# Shaping a minibinder for a Spo0A homolog

A histidine sits on one of the target's helices, beside an isoleucine and a phenylalanine and near a loop carrying serine, proline and glutamate. This is the site in question on the stage 0 sporulation protein A homolog from Desulfosporosinus. All structures and binding outcomes here are computed, not measured.

Target sequence: MPSELILVVDDNAGIRGLLKEVLESKGYKVEIAQNGKEAIEKFHKCVPSVVLLDSRMPGMNGVKVAEILKAVSPELPIIMISSYSEQRDIKIAQEKGFVSYSLTKPFDINEINKLLHTFLFHEVD

Starting minibinder, 85 residues: MSKEELEELREEMIEILYEMIEYAEKKDKEKLKEDVDRLKRKATFYVFETGANFRDDMEYLRKYLSQGNYEKLEKQLRKVIKKLR

Predicted complex (target, then binder):
Amino acid sequence: MPSELILVVDDNAGIRGLLKEVLESKGYKVEIAQNGKEAIEKFHKCVPSVVLLDSRMPGMNGVKVAEILKAVSPELPIIMISSYSEQRDIKIAQEKGFVSYSLTKPFDINEINKLLHTFLFHEVD
Amino acid sequence: MSKEELEELREEMIEILYEMIEYAEKKDKEKLKEDVDRLKRKATFYVFETGANFRDDMEYLRKYLSQGNYEKLEKQLRKVIKKLR
Repeated sequence: MPSELILVVDDNAGIRGLLKEVLESKGYKVEIAQNGKEAIEKFHKCVPSVVLLDSRMPGMNGVKVAEILKAVSPELPIIMISSYSEQRDIKIAQEKGFVSYSLTKPFDINEINKLLHTFLFHEVD
Repeated sequence: MSKEELEELREEMIEILYEMIEYAEKKDKEKLKEDVDRLKRKATFYVFETGANFRDDMEYLRKYLSQGNYEKLEKQLRKVIKKLR
């Protein structure tokens, strides 16, 4: 069975490494990107099944990345990872349909795993 | 991205869309699904560079393909081609 592809976009190398290691141990394929431009380039190579997306990154912020991806893949689940101070902007992005779910840092790896299961295995297509 | 590269990207997207019209006429659902993925990958760069929005277009394409409504699928594909020109 082909494994599902998760795109992890975060400018923090520690977070990228942690998420890649944990998710791969669960059987997912993981691509990483350190900024919005790299996320677009990775998407060009392969359409992921879910995106884990940091809300605050140098250059292009995560909401803008989500908007771009949803402009071509409206069904793509995007889980935003944000600070508490960004929750209002993320809620607005959710109302516009750019963000499927948001998590506040510090996040729980078990919560991420539950969300991935929900979006990948329990959704009716 | 240069103006020339962007124009090549637009032409590639149009080429994929015409290819999809041919597959819609043949009712080749598997090839259409493959071309949807190709289109998404090219369109993401195009949206990044231009600010274009294909959200509704892609929702209609997905809807008609899942329904096997190839007539409406072809009409939607031609709408996207016009939008790119």

Each step makes one or more mutations in the parent, meaning the best binder so far.

## Step 1

Q: Is predicted binding diminished by T44D with E59Q?

A: Yes, greatly, so the starting design remains the parent. Binder Thr44, on helix 2, rests against target Ile40 and Phe43, while binder Glu59, on helix 3, touches target Pro74. The variant cannot be placed reliably. Burying a charge against hydrophobic residues is a plausible cause, though neither mutation is tested alone.

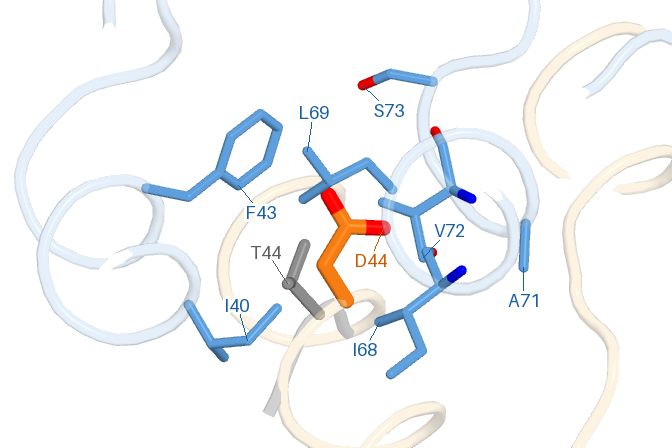
T44D overlaid on the parent's pose, with the old side chain gray, the new one orange, and target residues including Ile40 and Phe43 blue. These views use one predicted model apiece and draw its polar contacts as dashes; the text goes by what most predictions agree on, which may be fewer bonds.

## Step 2

Q: Would I regret ordering K42W with F45L?

A: No, predicted binding improves greatly, and this becomes the parent. On binder helix 2, Trp42 meets target His44 as lysine did, perhaps offering the ring a broader face. Binder Leu45 keeps phenylalanine's contact with target His44 but gives up Ile40 and Glu41. Binder Lys40 also gains a hydrogen bond to target Ser73. The two mutations share the credit.

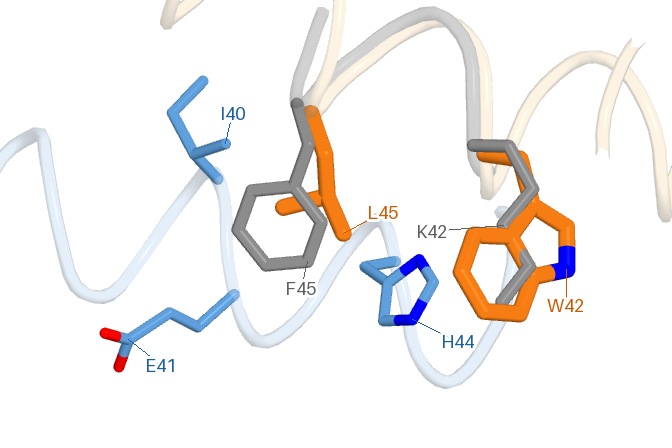
K42W and F45L with target Ile40, Glu41 and His44.

## Step 3

Q: Which is predicted to bind more tightly, A52I or the parent?

A: The parent, which is kept. Binder Ala52, in a loop, grazes target Ala71, whereas isoleucine finds no steady partner. Binder Val47 loses touch with target Ala71 while binder Arg55 gains it, suggesting that the bulk shifts the fit without adding a grip.

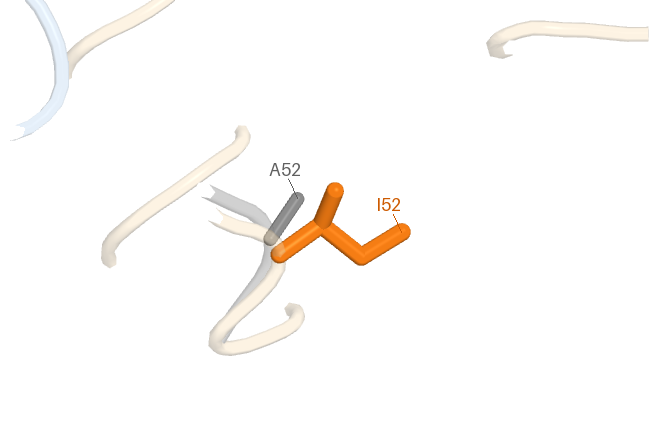
A52I, with no target residue near enough to draw.

## Step 4

Q: Do K40Q and R62Y diminish predicted binding?

A: Yes, sharply; both are dropped. Binder Lys40 (helix 2) and Arg62 (helix 3) each form a salt bridge with target Glu75. With both charges gone, no dependable pose emerges, possibly because that glutamate loses its partners.

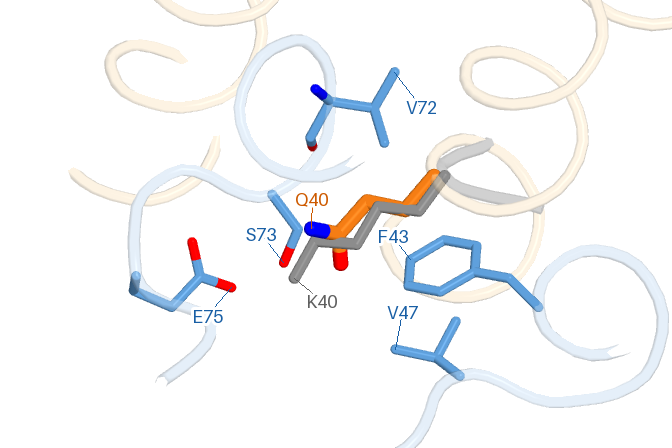
K40Q overlaid on the parent's pose, near target Ser73 and Glu75.

## Step 5

Q: Is D37I with R41D an order I'd regret?

A: Probably: predicted binding is far worse, and the parent stays. On helix 2, binder Asp37 touches target Val47, while binder Arg41 lies along target His44, Lys45 and Val47, with a backbone hydrogen bond to His44. The variant's placement is uncertain. Aspartate may be too short to cover that stretch, but D37I could also contribute.

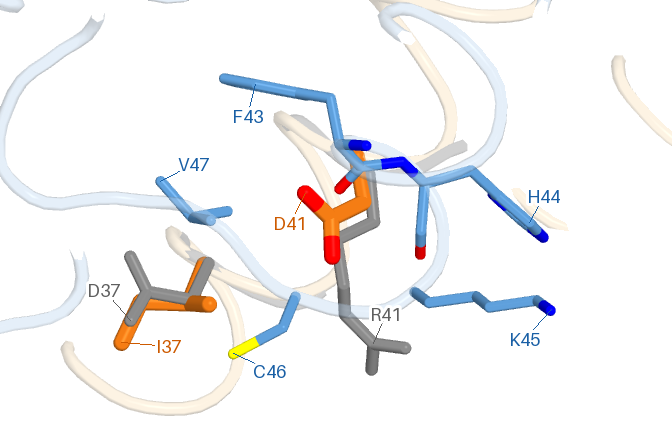
D37I and R41D overlaid on the parent's pose, near target His44, Lys45 and Val47.

## Step 6

Q: Does the model favor M58D with R62Y, or the parent?

A: The parent, by far. Binder Met58, on helix 3, nestles against target Val72 and Pro74, a nonpolar surface that probably suits aspartate poorly. Tyrosine also cannot replace binder Arg62's salt bridge. The variant has no trustworthy pose, and either mutation could be responsible.

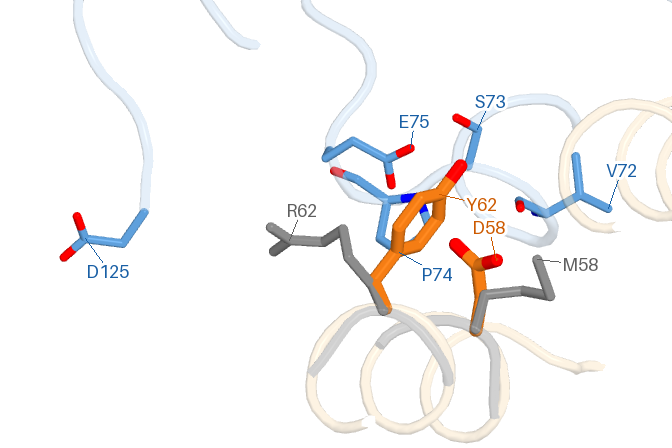
M58D and R62Y overlaid on the parent's pose, near target Val72, Pro74 and Glu75.

## Step 7

Q: Is predicted binding diminished in the L45I variant?

A: Yes, greatly, so leucine stays. Both side chains touch target His44, and the contacts do not explain the gap. Isoleucine branches closer to the backbone, which may fit this helical position less well.

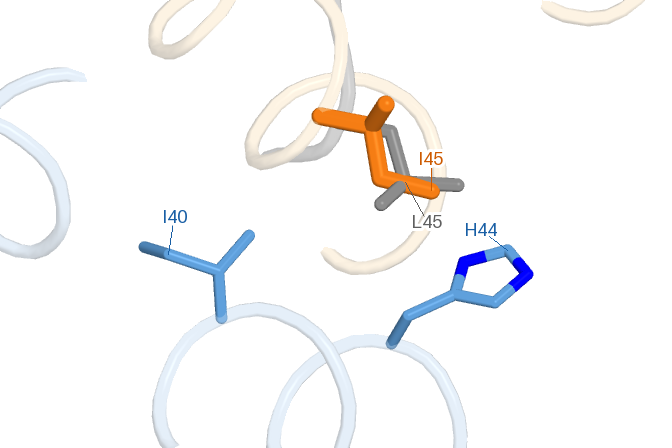
L45I with target Ile40 and His44.

## Step 8

Q: Would I regret ordering K40Y?

A: Probably, since predicted binding falls steeply; lysine stays. Binder Lys40 hydrogen-bonds to target Ser73 and pairs with Glu75. Tyrosine alone is enough to leave the pose in doubt, suggesting that a bulky, neutral ring cannot replace a flexible, charged chain.

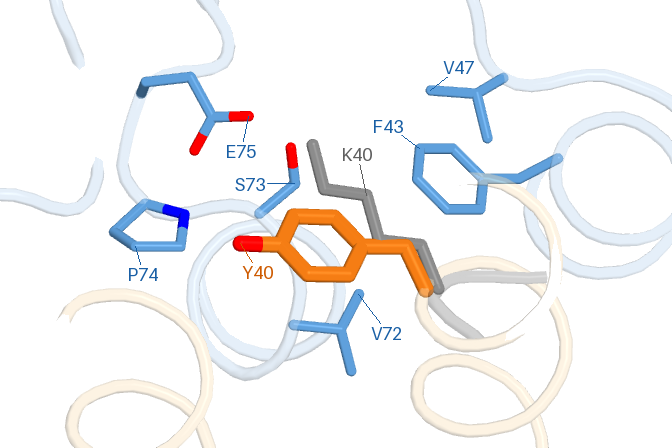
K40Y overlaid on the parent's pose, near target Ser73 and Glu75.

## Step 9

Q: Which should bind more tightly, F48M with R55Q or the parent?

A: The parent, by a wide predicted margin. Binder Phe48, on helix 2, covers target Ile40 and Met60. Binder Arg55, on helix 3, touches target Pro74 and hydrogen-bonds to the backbones of Ala71 and Gly97. The variant finds no convincing placement. Losing the ring or arginine's reach could each account for that.

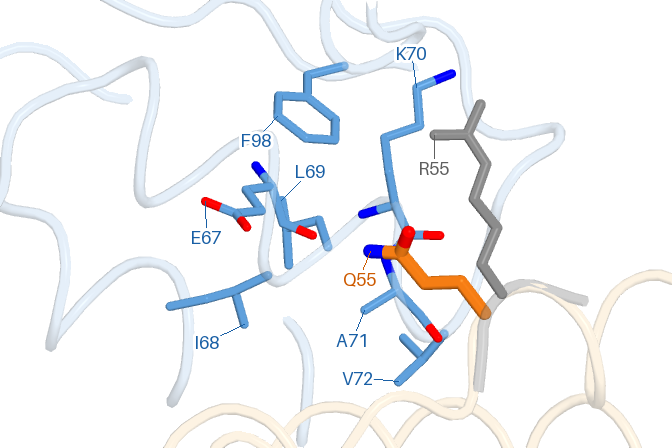
R55Q overlaid on the parent's pose, near target Lys70, Ala71 and Val72.

## Step 10

Q: Does K40L diminish predicted binding?

A: Yes, severely, and it is discarded. Leucine can form neither binder Lys40's hydrogen bond to target Ser73 nor its salt bridge to Glu75, and the pose is unresolved. Alongside K40Y, this points to a need for positive charge.

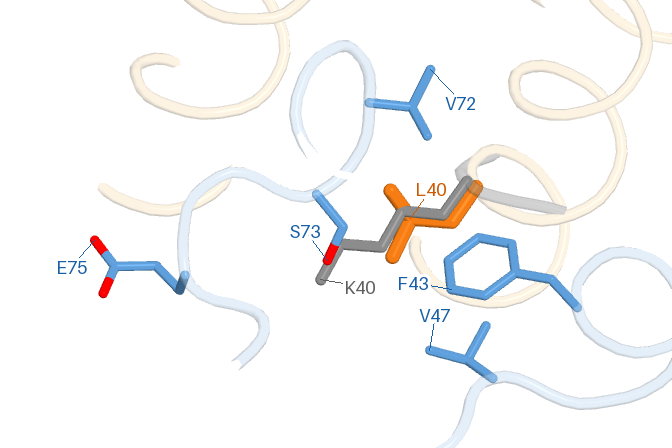
K40L near target Val47, Ser73 and Glu75.

## Step 11

Q: Is W42Q something I'd regret ordering?

A: Probably: the prediction is much worse, so tryptophan stays. Binder Trp42 lies against target His44, which glutamine only brushes. A few contacts appear elsewhere, but binder Lys40's hydrogen bond to target Ser73 disappears. The large ring may help seat the whole helix.

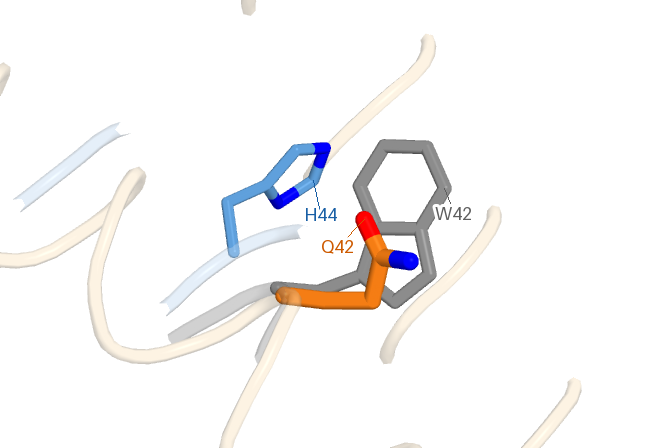
W42Q beside target His44.

## Step 12

Q: Which is predicted to hold the target better, R41H with R62Y or the parent?

A: The parent, by far. Histidine is shorter than binder Arg41, which spans target His44, Lys45 and Val47, and tyrosine removes a charge facing target Glu75. No reliable pose results. R62Y never appears alone, so its share of the loss is unknown.

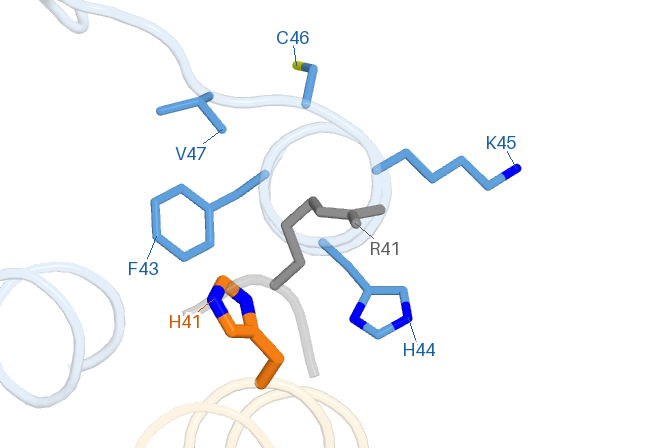
R41H near target His44, Lys45 and Val47.

## Step 13

Q: Is predicted binding diminished by K40L with R55M?

A: Yes, greatly; the parent is unchanged. Leucine again removes the charge facing target Glu75, and methionine lacks the polar tip binder Arg55 offers target Gly97. The pose is uncertain, but K40L does that by itself, so little is learned about R55M.

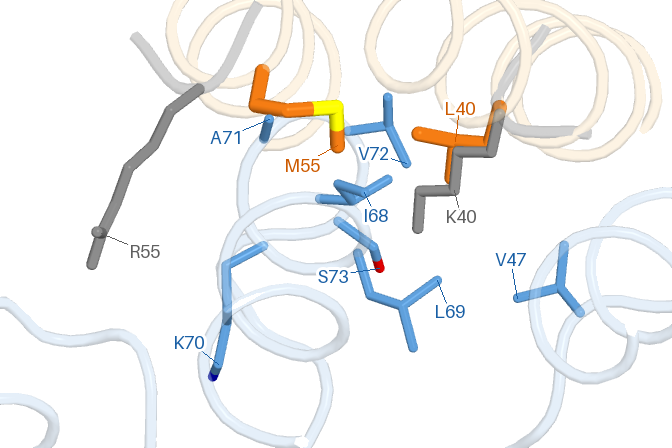
K40L and R55M overlaid on the parent's pose, near target Ala71, Val72 and Ser73.

## Step 14

Q: Would I regret ordering W42Y with R55S?

A: Probably, as predicted binding is far weaker; neither is kept. Binder Tyr42 still meets target His44. Binder Ser55 keeps the backbone-to-backbone hydrogen bond with target Ala71 but loses Pro74 and Gly97. Binder Met58 also leaves target Pro74, and binder Lys40 loses its bond to target Ser73. Both smaller side chains may loosen the fit.

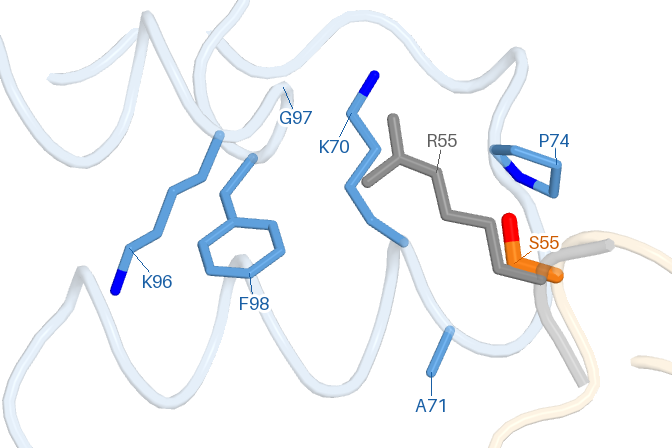
R55S near target Ala71, Pro74 and Gly97.

## Step 15

Q: Which is predicted to bind more tightly, T44V or the parent?

A: T44V, which becomes the new parent. Binder Val44 keeps threonine's contacts with target Ile40 and Phe43 and adds His44 and Val72. Binder Lys40 now reaches target Phe43 too. Swapping a hydroxyl for a methyl preserves the shape and probably suits this largely hydrophobic pocket better.

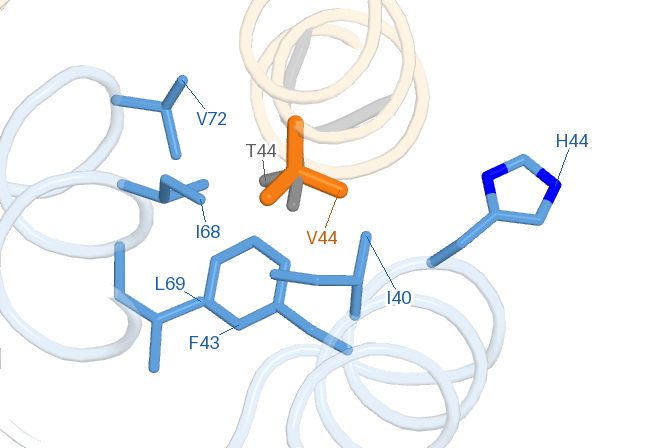
T44V among target Ile40, Phe43, His44 and Val72.

## Step 16

Q: Does A43I diminish predicted binding?

A: Yes, greatly, so alanine stays. At this helix 2 position, both side chains touch target Val72. With isoleucine, binder Asp37 loses target Val47 and binder Val47 loses target Ala71, although other contacts form. The extra bulk may wedge the helix out of position.

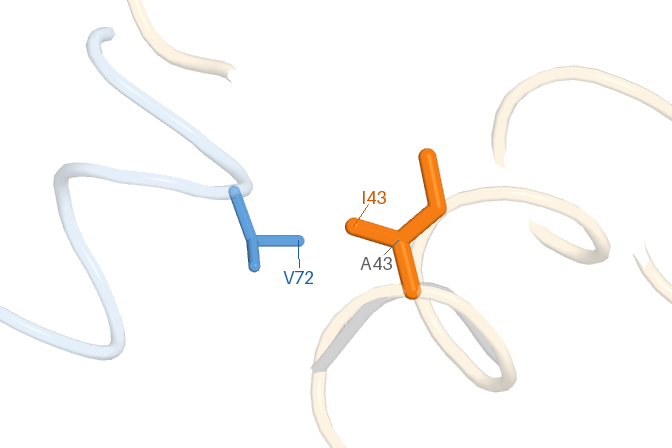
A43I beside target Val72.

## Step 17

Q: Is V44A an order I'd regret?

A: Probably: predicted binding worsens, and valine stays. Binder Ala44 retains target Phe43 but no longer reaches Ile40, His44 or Val72. A lone methyl seems to leave the pocket underfilled.

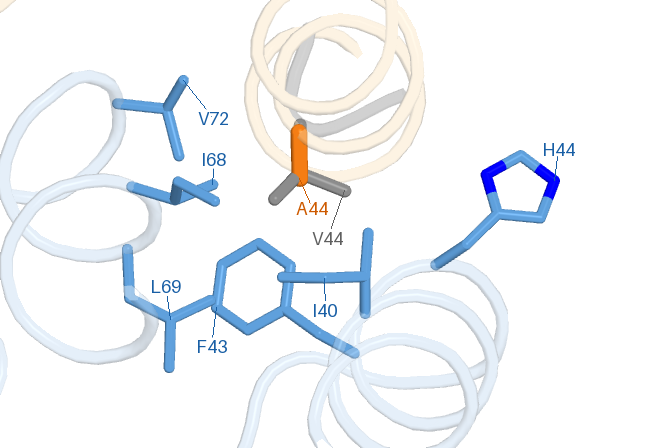
V44A among target Ile40, Phe43, His44 and Val72.

## What this target wants

The best design carries K42W, F45L and T44V. It has a confidently modelled interface and is predicted to bind far better than the start.

Final sequence: MSKEELEELREEMIEILYEMIEYAEKKDKEKLKEDVDRLKRWAVLYVFETGANFRDDMEYLRKYLSQGNYEKLEKQLRKVIKKLR

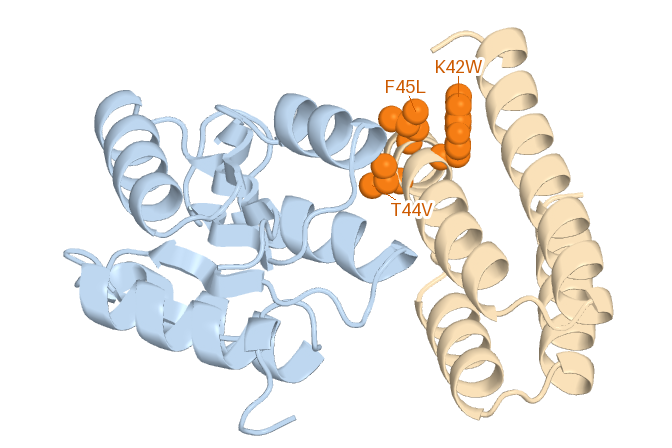
The final complex, with the target pale blue, the binder pale orange, and side chains that differ from the start as orange spheres.

The predictions favor a closely fitted binder helix 2. Binder position 44 prefers nonpolar valine to threonine or alanine in the pocket formed by target Ile40, Phe43, His44 and Val72. Against target His44, they favor tryptophan over glutamine at binder position 42 and leucine over isoleucine at 45. Binder Lys40 supplies the charge and hydrogen bond for target Glu75 and Ser73.

Binder Arg41, Phe48, Arg55, Met58 and Arg62 also look worth keeping, with the arginines providing reach and the other two nonpolar cover. That evidence is weaker, because each changes only in combination.

The predictions argue against neutral residues at binder position 40, against the bulk of isoleucine at 43 or 52 and, more tentatively, against aspartate facing the hydrophobic surfaces at binder positions 44 and 58.